# Substitutions in a nanobody against a bacterial sulfotransferase

The nanobody covered a mostly helical surface of a bacterial sulfotransferase family protein, where aspartates lay among nonpolar side chains and beside a short loop. All structures and binding changes described here were computed, and none was measured.

Target sequence: MSTAEPDREFLTIVTFGRSGSTALQAALNAHPHTIIRGENYNALRGLHAYVDAVAAAADRHNSGKPHHPWFGTARLDALAVLADQRRHVIAHLLRPKADTRWLGFKEVRYEIGHFADADVMTDYLLFINALLPGVRYVINVRDPQAAARSGWWREHPDAVTALERSVEHLREAAGTLADVLGPGRVALTEYEQWSADPSIGVSALKNIGFPVQEALIRESLSTHLEHGQNSERP

Starting nanobody: QVQLVESGGGLVRTGGSLRLSCAASGSDSPPSQWKWYRQAPGLQREWIATIYRYAPNSYASSVEGRFTGSRENEETVYLYLNNLEPEDTAVYYCEVVDYYTQQSYWGQGTQVTVSS

Predicted starting complex, target first:
Amino acid sequence: MSTAEPDREFLTIVTFGRSGSTALQAALNAHPHTIIRGENYNALRGLHAYVDAVAAAADRHNSGKPHHPWFGTARLDALAVLADQRRHVIAHLLRPKADTRWLGFKEVRYEIGHFADADVMTDYLLFINALLPGVRYVINVRDPQAAARSGWWREHPDAVTALERSVEHLREAAGTLADVLGPGRVALTEYEQWSADPSIGVSALKNIGFPVQEALIRESLSTHLEHGQNSERP
Amino acid sequence: QVQLVESGGGLVRTGGSLRLSCAASGSDSPPSQWKWYRQAPGLQREWIATIYRYAPNSYASSVEGRFTGSRENEETVYLYLNNLEPEDTAVYYCEVVDYYTQQSYWGQGTQVTVSS
Repeated sequence: MSTAEPDREFLTIVTFGRSGSTALQAALNAHPHTIIRGENYNALRGLHAYVDAVAAAADRHNSGKPHHPWFGTARLDALAVLADQRRHVIAHLLRPKADTRWLGFKEVRYEIGHFADADVMTDYLLFINALLPGVRYVINVRDPQAAARSGWWREHPDAVTALERSVEHLREAAGTLADVLGPGRVALTEYEQWSADPSIGVSALKNIGFPVQEALIRESLSTHLEHGQNSERP
Repeated sequence: QVQLVESGGGLVRTGGSLRLSCAASGSDSPPSQWKWYRQAPGLQREWIATIYRYAPNSYASSVEGRFTGSRENEETVYLYLNNLEPEDTAVYYCEVVDYYTQQSYWGQGTQVTVSS
């Protein structure tokens, strides 16, 4: 039985709430052969933890005797688990169509409350590359003061400070990913820039190899930015 | 509680090589990320290498090409120091970040001394 998978590229939007990410997701989805799914509560963090635990258990000295605390763990295969997770995520989470060439998802749970520092965030993002080889990252930020005045951030007592830290971590992660995986794997985008001048977003997407069509970006952003001020609520 | 022990330091001549080890124990979960630092007398601690599980290692420009990190297993990493120079004289530390608790832990260090 063939184990070959369709030739697909992966993309994930990495950001925080109230950053224009839904408009960005819509703009990508306006393109043919492209499916960028919505948020999933960082479901892949559970897969990251699972693979790490399997690798560690397989590394324990164990015994074939049933009473041994690590009985049977020598046969655990973290690479096989990772391959199975990839198939599971593609089939059940991302759910491509037969003609899908760019497949991915958006997630906003990257602010300080979800990742304490850039190192933890980057380790998770590198796991996503292991899971979805060649994944492109669209790391999107917004001015912390503007974001703090929107949505549920208005009720957060230290929203500006929390968002400032989150932007710092996202920028640092973008730098590390570009260094480790290559600069063509990461687009660092700023809401104020691409919302005001879509050609900036077009350029960023071209730089990571996305087959961007400027007309589709402009049409989508015109519709969703005018409409999307209400649609970015968590 | 995670405990880290660095070892493998010593006295070596210019151009020599050493292998440093960092061993972790007492963790309920595997360490997610390992980093190497060094601190020369009177200077600030300098990051020199990060060993990733899911990506190639990264290195400070001062050691790239001469130092190589590797993972021995889930509890031990190495740092190979090659073509050592007197400027590499320092106490070498490892840091481990626990993914689940997001806490970092440090060892007490191992001394590397490079003589002319």

Numbering runs sequentially along each chain, without an antibody scheme. Each trial made two substitutions in the template, the best design up to that point, and was judged against it.

## Trial 1: R53L and Y99F

R53L with Y99F was predicted to diminish binding. In CDR2, Arg53 had formed a salt bridge with target Asp52, which leucine cannot do, while Tyr99 in CDR3 had only grazed target Val120. The variant could not be placed reliably, so the lost charge was only a plausible cause.

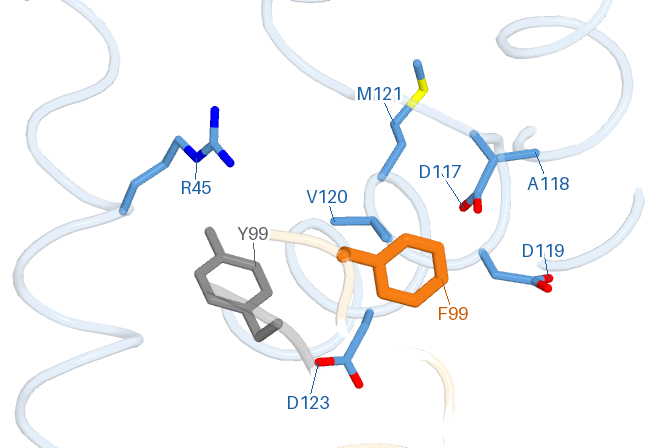
Y99F overlaid on the template's pose near target Arg45, Val120 and Asp123, with the old side chain gray, the new one orange and target residues blue. Here and below, any dashes link polar atoms that lie close in one sampled model; the text goes by what most predictions agree on, which may be fewer bonds.

## Trial 2: S32E and Y54F

With S32E and Y54F, the nanobody was less likely to bind, by the model. Tyr54 in CDR2 had packed against target His48, Leu126, Phe127 and Ala130 and hydrogen-bonded to Asp52. Phenylalanine lacks the hydroxyl, and Glu32 in CDR1 risked repelling target Asp123, though no dependable pose emerged to test either idea.

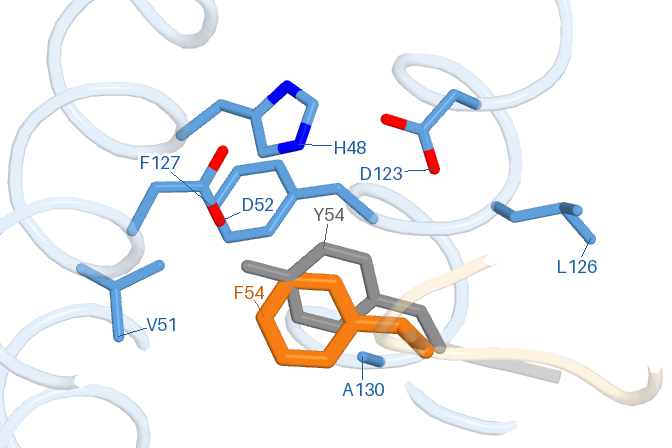
Y54F beside target His48, Asp52, Leu126 and Phe127.

## Trial 3: R53D and Y99D

Predicted binding fell with R53D and Y99D. The pose was uncertain, but reversing the charge opposite target Asp52 and adding another acid near Val120 probably suited this acidic, partly nonpolar surface poorly.

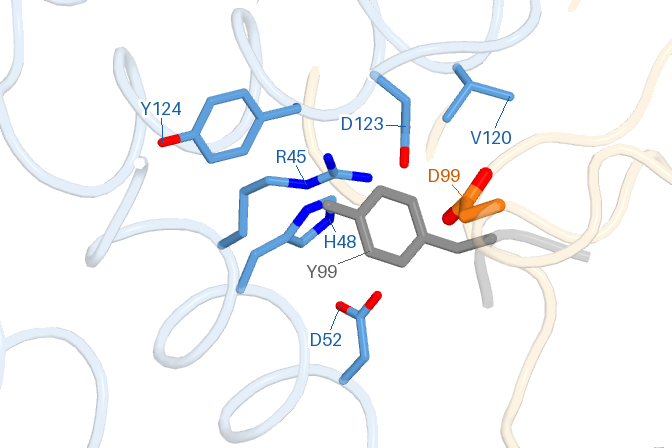
Y99D overlaid on the template's pose near target Arg45, Val120 and Asp123.

## Trial 4: A55E and Y99Q

A55E and Y99Q also lowered the modelled likelihood of binding. The nanobody's Ala55 had rested on target Leu126, an unpromising neighbour for a charge, and glutamine removed the ring near target Val120. Without a trustworthy pose, neither could be singled out.

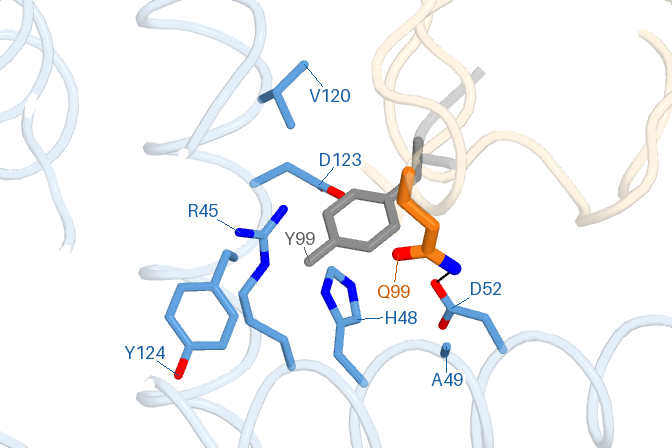
Y99Q near target His48, Val120 and Tyr124.

## Trial 5: S32T and Y54D

The pair S32T and Y54D was predicted to weaken binding. Threonine was a modest change beside target Asp123, whereas aspartate replaced the well-packed Tyr54 ring with an acid near target Asp52. That seemed the likelier cause, although the model found no convincing pose.

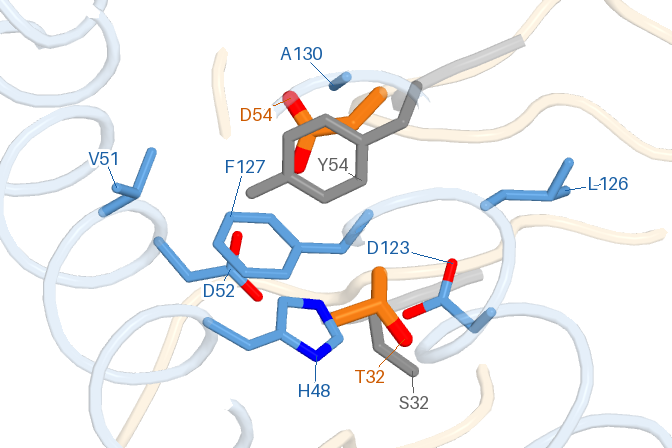
Y54D and S32T overlaid on the template's pose near target Asp52, Asp123 and Phe127.

## Trial 6: S29Y and S104K

S29Y and S104K were predicted to boost binding greatly, and the variant became the template. Neither serine had made a lasting contact, nor did Tyr29 in CDR1. Lys104 in CDR3, however, formed salt bridges with target Asp117 and Asp119. These probably outweighed the new proximity of the nanobody's Glu95 to the like-charged Asp119.

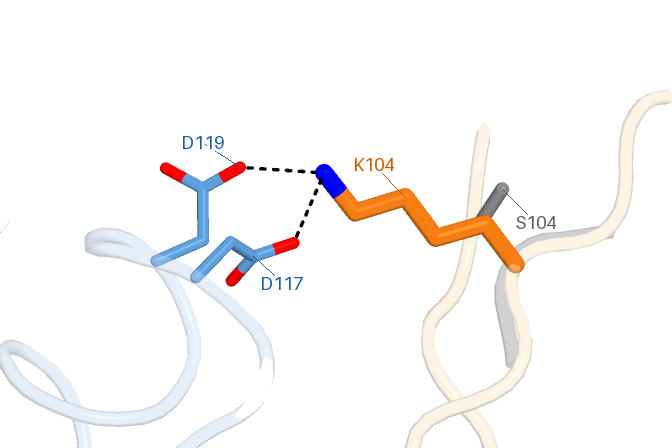
S104K with target Asp117 and Asp119.

## Trial 7: P56I and Q102M

P56I with Q102M made binding far less likely, by the model. Pro56 in CDR2 had just brushed target Val180, while Gln102 in CDR3 had packed on Ala116 and Val120 and hydrogen-bonded to the Ala116 backbone. The variant's placement was unreliable, but losing either the amide or proline's rigidity could have mattered.

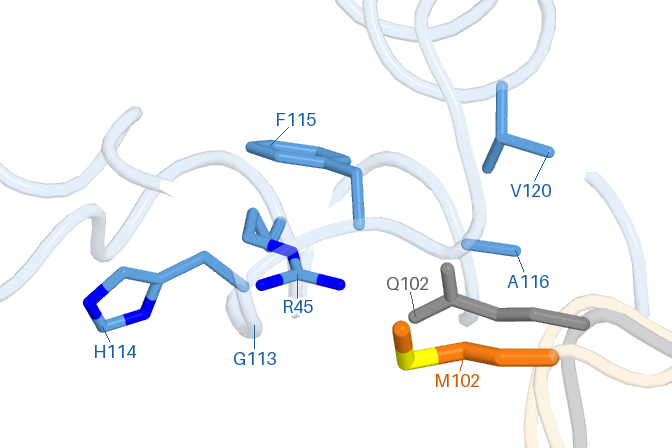
Q102M near target His114, Ala116 and Val120.

## Trial 8: Y100F and K104S

Predicted binding dropped sharply with Y100F and K104S, and no clear pose remained. Phenylalanine kept a ring where Tyr100 had met target Ala49, but serine could not replace the lysine's salt bridges. Since Tyr29 was still present, the result pointed toward Lys104 as the source of the earlier gain, without isolating it.

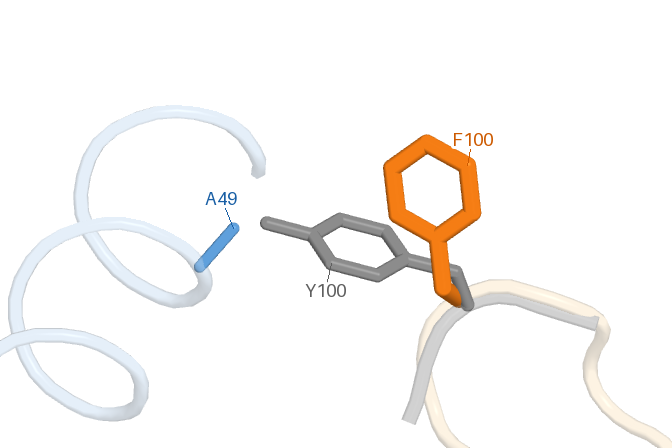
Y100F beside target Ala49.

## Trial 9: Y52G and V97F

Y52G and V97F were predicted to diminish binding severely. Glycine gave up the packing of Tyr52 in CDR2 on target Leu126 and Val180. Phe97 in CDR3 reached target Ala116 and Val120, but Gln102 lost its hydrogen bond to Ala116 and Tyr54 left Ala130. The new ring apparently could not compensate, and may itself have disturbed the fit.

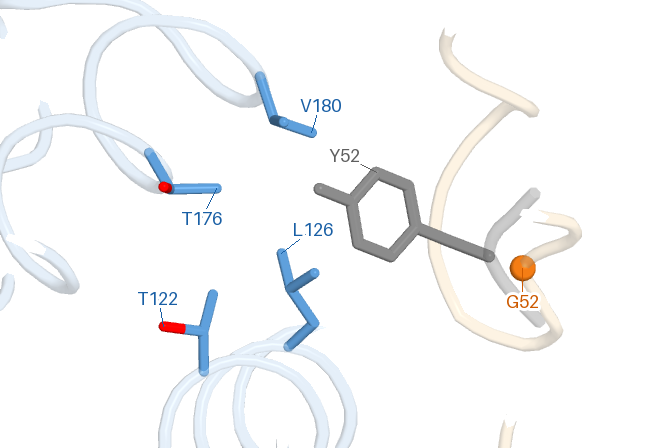
Y52G opposite target Leu126, Thr176 and Val180.

## Trial 10: R53Y and T101E

By the model, R53Y with T101E was less likely to bind. Tyr53 lost the salt bridge to target Asp52 and only skimmed target Ala55 and Ala78, while position 101 made no steady contact before or after. Gains elsewhere, including a hydrogen bond from Gln33 to target Asp123, seemingly did not offset the missing charge pair.

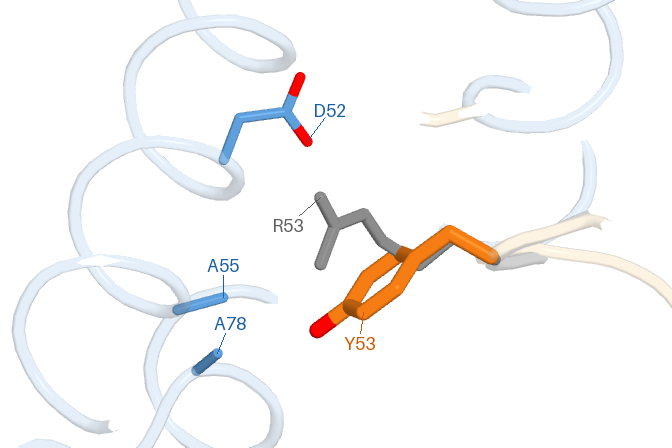
R53Y near target Asp52, Ala55 and Ala78.

## Trial 11: V97L and Y100H

V97L and Y100H boosted predicted binding and were carried forward. Valine had scarcely reached target Val120, but the longer leucine packed on both Asp119 and Val120, probably filling spare room. His100 kept the contact with target Ala49. Tyr54 gained packing on target Val51, although Gln33 lost its hydrogen bond to the Asp119 backbone.

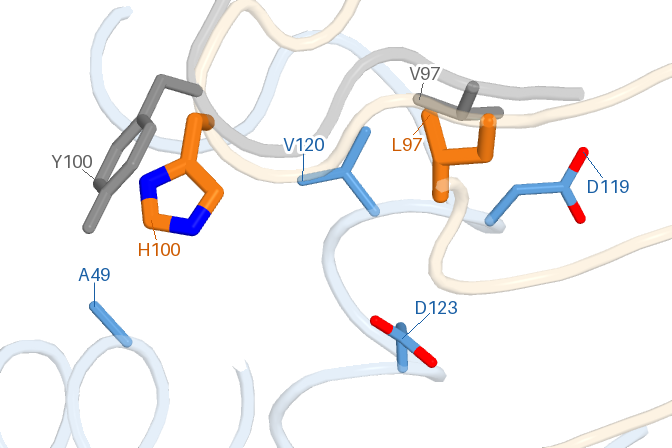
V97L and Y100H with target Ala49, Asp119 and Val120.

## Trial 12: P31I and N57P

The variant carrying P31I and N57P was more likely to bind, by the model, and became the template. Neither position, in CDR1 and CDR2 respectively, touched the target steadily before or after, so the effect may have come through loop shape. Pro30 gained packing on target Asp52 and Gln33 recovered its bond to the Asp119 backbone, while His100 left Ala49.

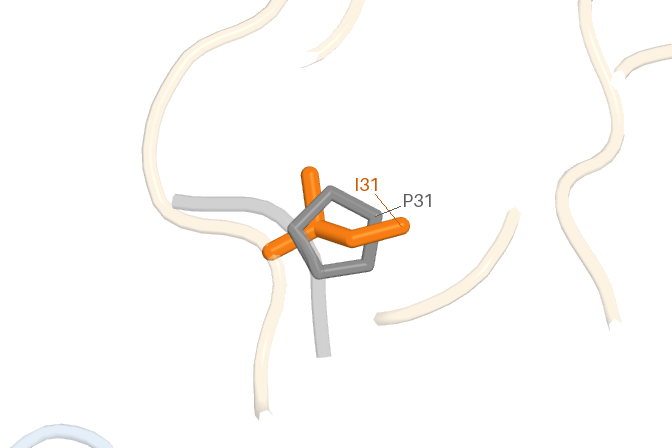
P31I, with no target residue close enough to be drawn.

## Trial 13: S32P and Y54R

A large fall in predicted binding followed S32P and Y54R. Ser32 had by now been hydrogen-bonding to target Asp123, which proline merely packed against. Arg54 formed a salt bridge with target Asp52 and retained Phe127 and Ala130, but lost His48, Val51 and Leu126. A charge pair appeared to be poor compensation for the lost ring and hydroxyls.

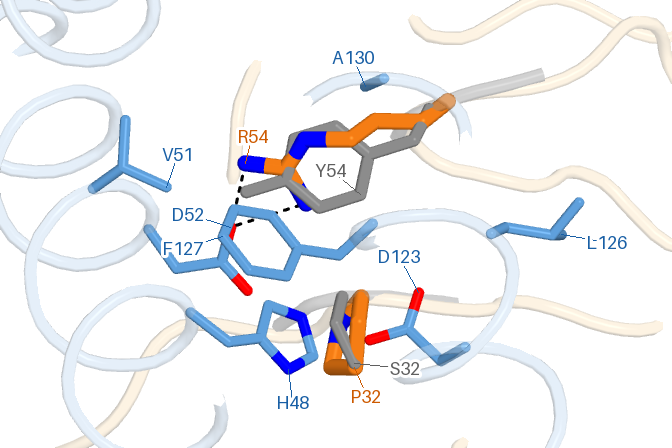
Y54R and S32P among target Asp52, Asp123, Leu126 and Phe127.

## Trial 14: S32R and K104Y

S32R and K104Y left the nanobody much less likely to bind, by the model. Arg32 traded the hydrogen bond to target Asp123 for a salt bridge with Asp52 and wider packing. Tyr104 hydrogen-bonded to target Asp117 and Asp119 but could not balance their charge. Tyr54 also lost target Val51 and Leu97 lost Asp119, suggesting a disturbed fit.

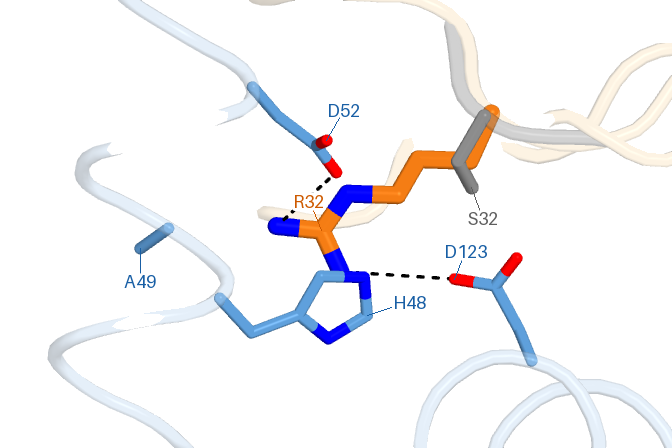
S32R near target His48, Asp52 and Asp123.

## Trial 15: K35A and P56E

K35A with P56E was predicted to diminish binding. Alanine removed the salt bridge from Lys35 in CDR1 to target Asp119, while Glu56 touched Val180 as lightly as proline had. The lost bridge was the simplest explanation.

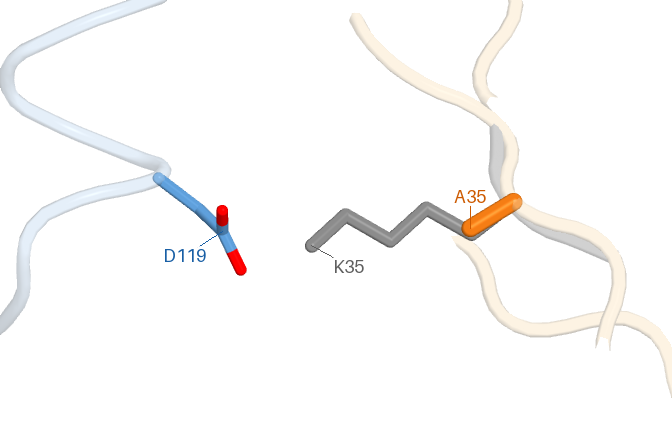
K35A opposite target Asp119.

## Trial 16: R53I and L97F

Binding became far less likely, by the model, with R53I and L97F. Isoleucine could not pair with target Asp52, and phenylalanine may have been too bulky where leucine had packed on Asp119 and Val120. No credible pose was available to separate these effects.

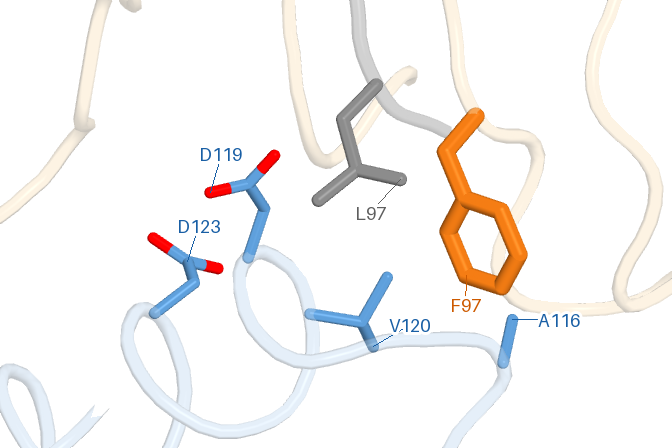
L97F near target Ala116, Asp119 and Val120.

## The resulting design

The best design came from trial 12 and carried S29Y, P31I, N57P, V97L, Y100H and S104K. It was far more likely to bind than the starting nanobody, by the model, although its predicted interface was only moderately certain.

Final nanobody: QVQLVESGGGLVRTGGSLRLSCAASGSDYPISQWKWYRQAPGLQREWIATIYRYAPPSYASSVEGRFTGSRENEETVYLYLNNLEPEDTAVYYCEVLDYHTQQKYWGQGTQVTVSS

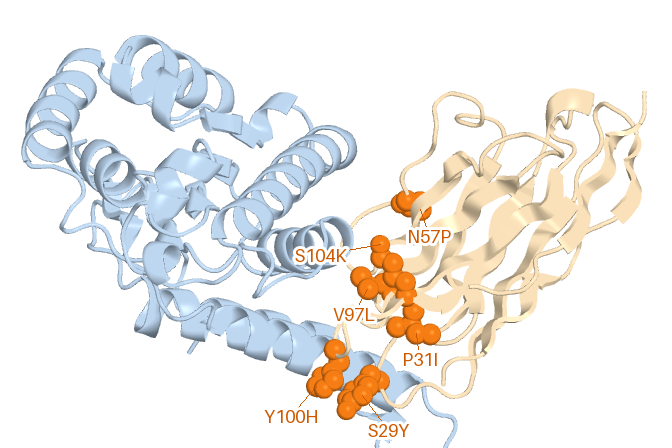
The final complex, with the target pale blue, the nanobody pale orange and side chains that differ from the start shown as orange spheres.

## What this target wants from a binder

The predictions favored positive side chains facing the target's aspartates: Arg53 at Asp52, Lys35 at Asp119, and Lys104 at both Asp117 and Asp119. Every variant that removed one fared worse, though always alongside a second substitution.

The nonpolar patches appeared to want closely fitting side chains: Tyr54 among target His48, Val51, Leu126, Phe127 and Ala130, Tyr52 on Leu126 and Val180, a small Ala55 on Leu126, and Leu97 on Val120. Hydrogen bonds completed the modelled interface, from Ser32 to target Asp123, Tyr54 to Asp52, Tyr99 to Arg45, and Gln33 and Gln102 to the target's backbone.

The predictions argued against adding acids to the binding face, placing phenylalanine at position 97, or gaining a salt bridge at the expense of existing packing and hydrogen bonds.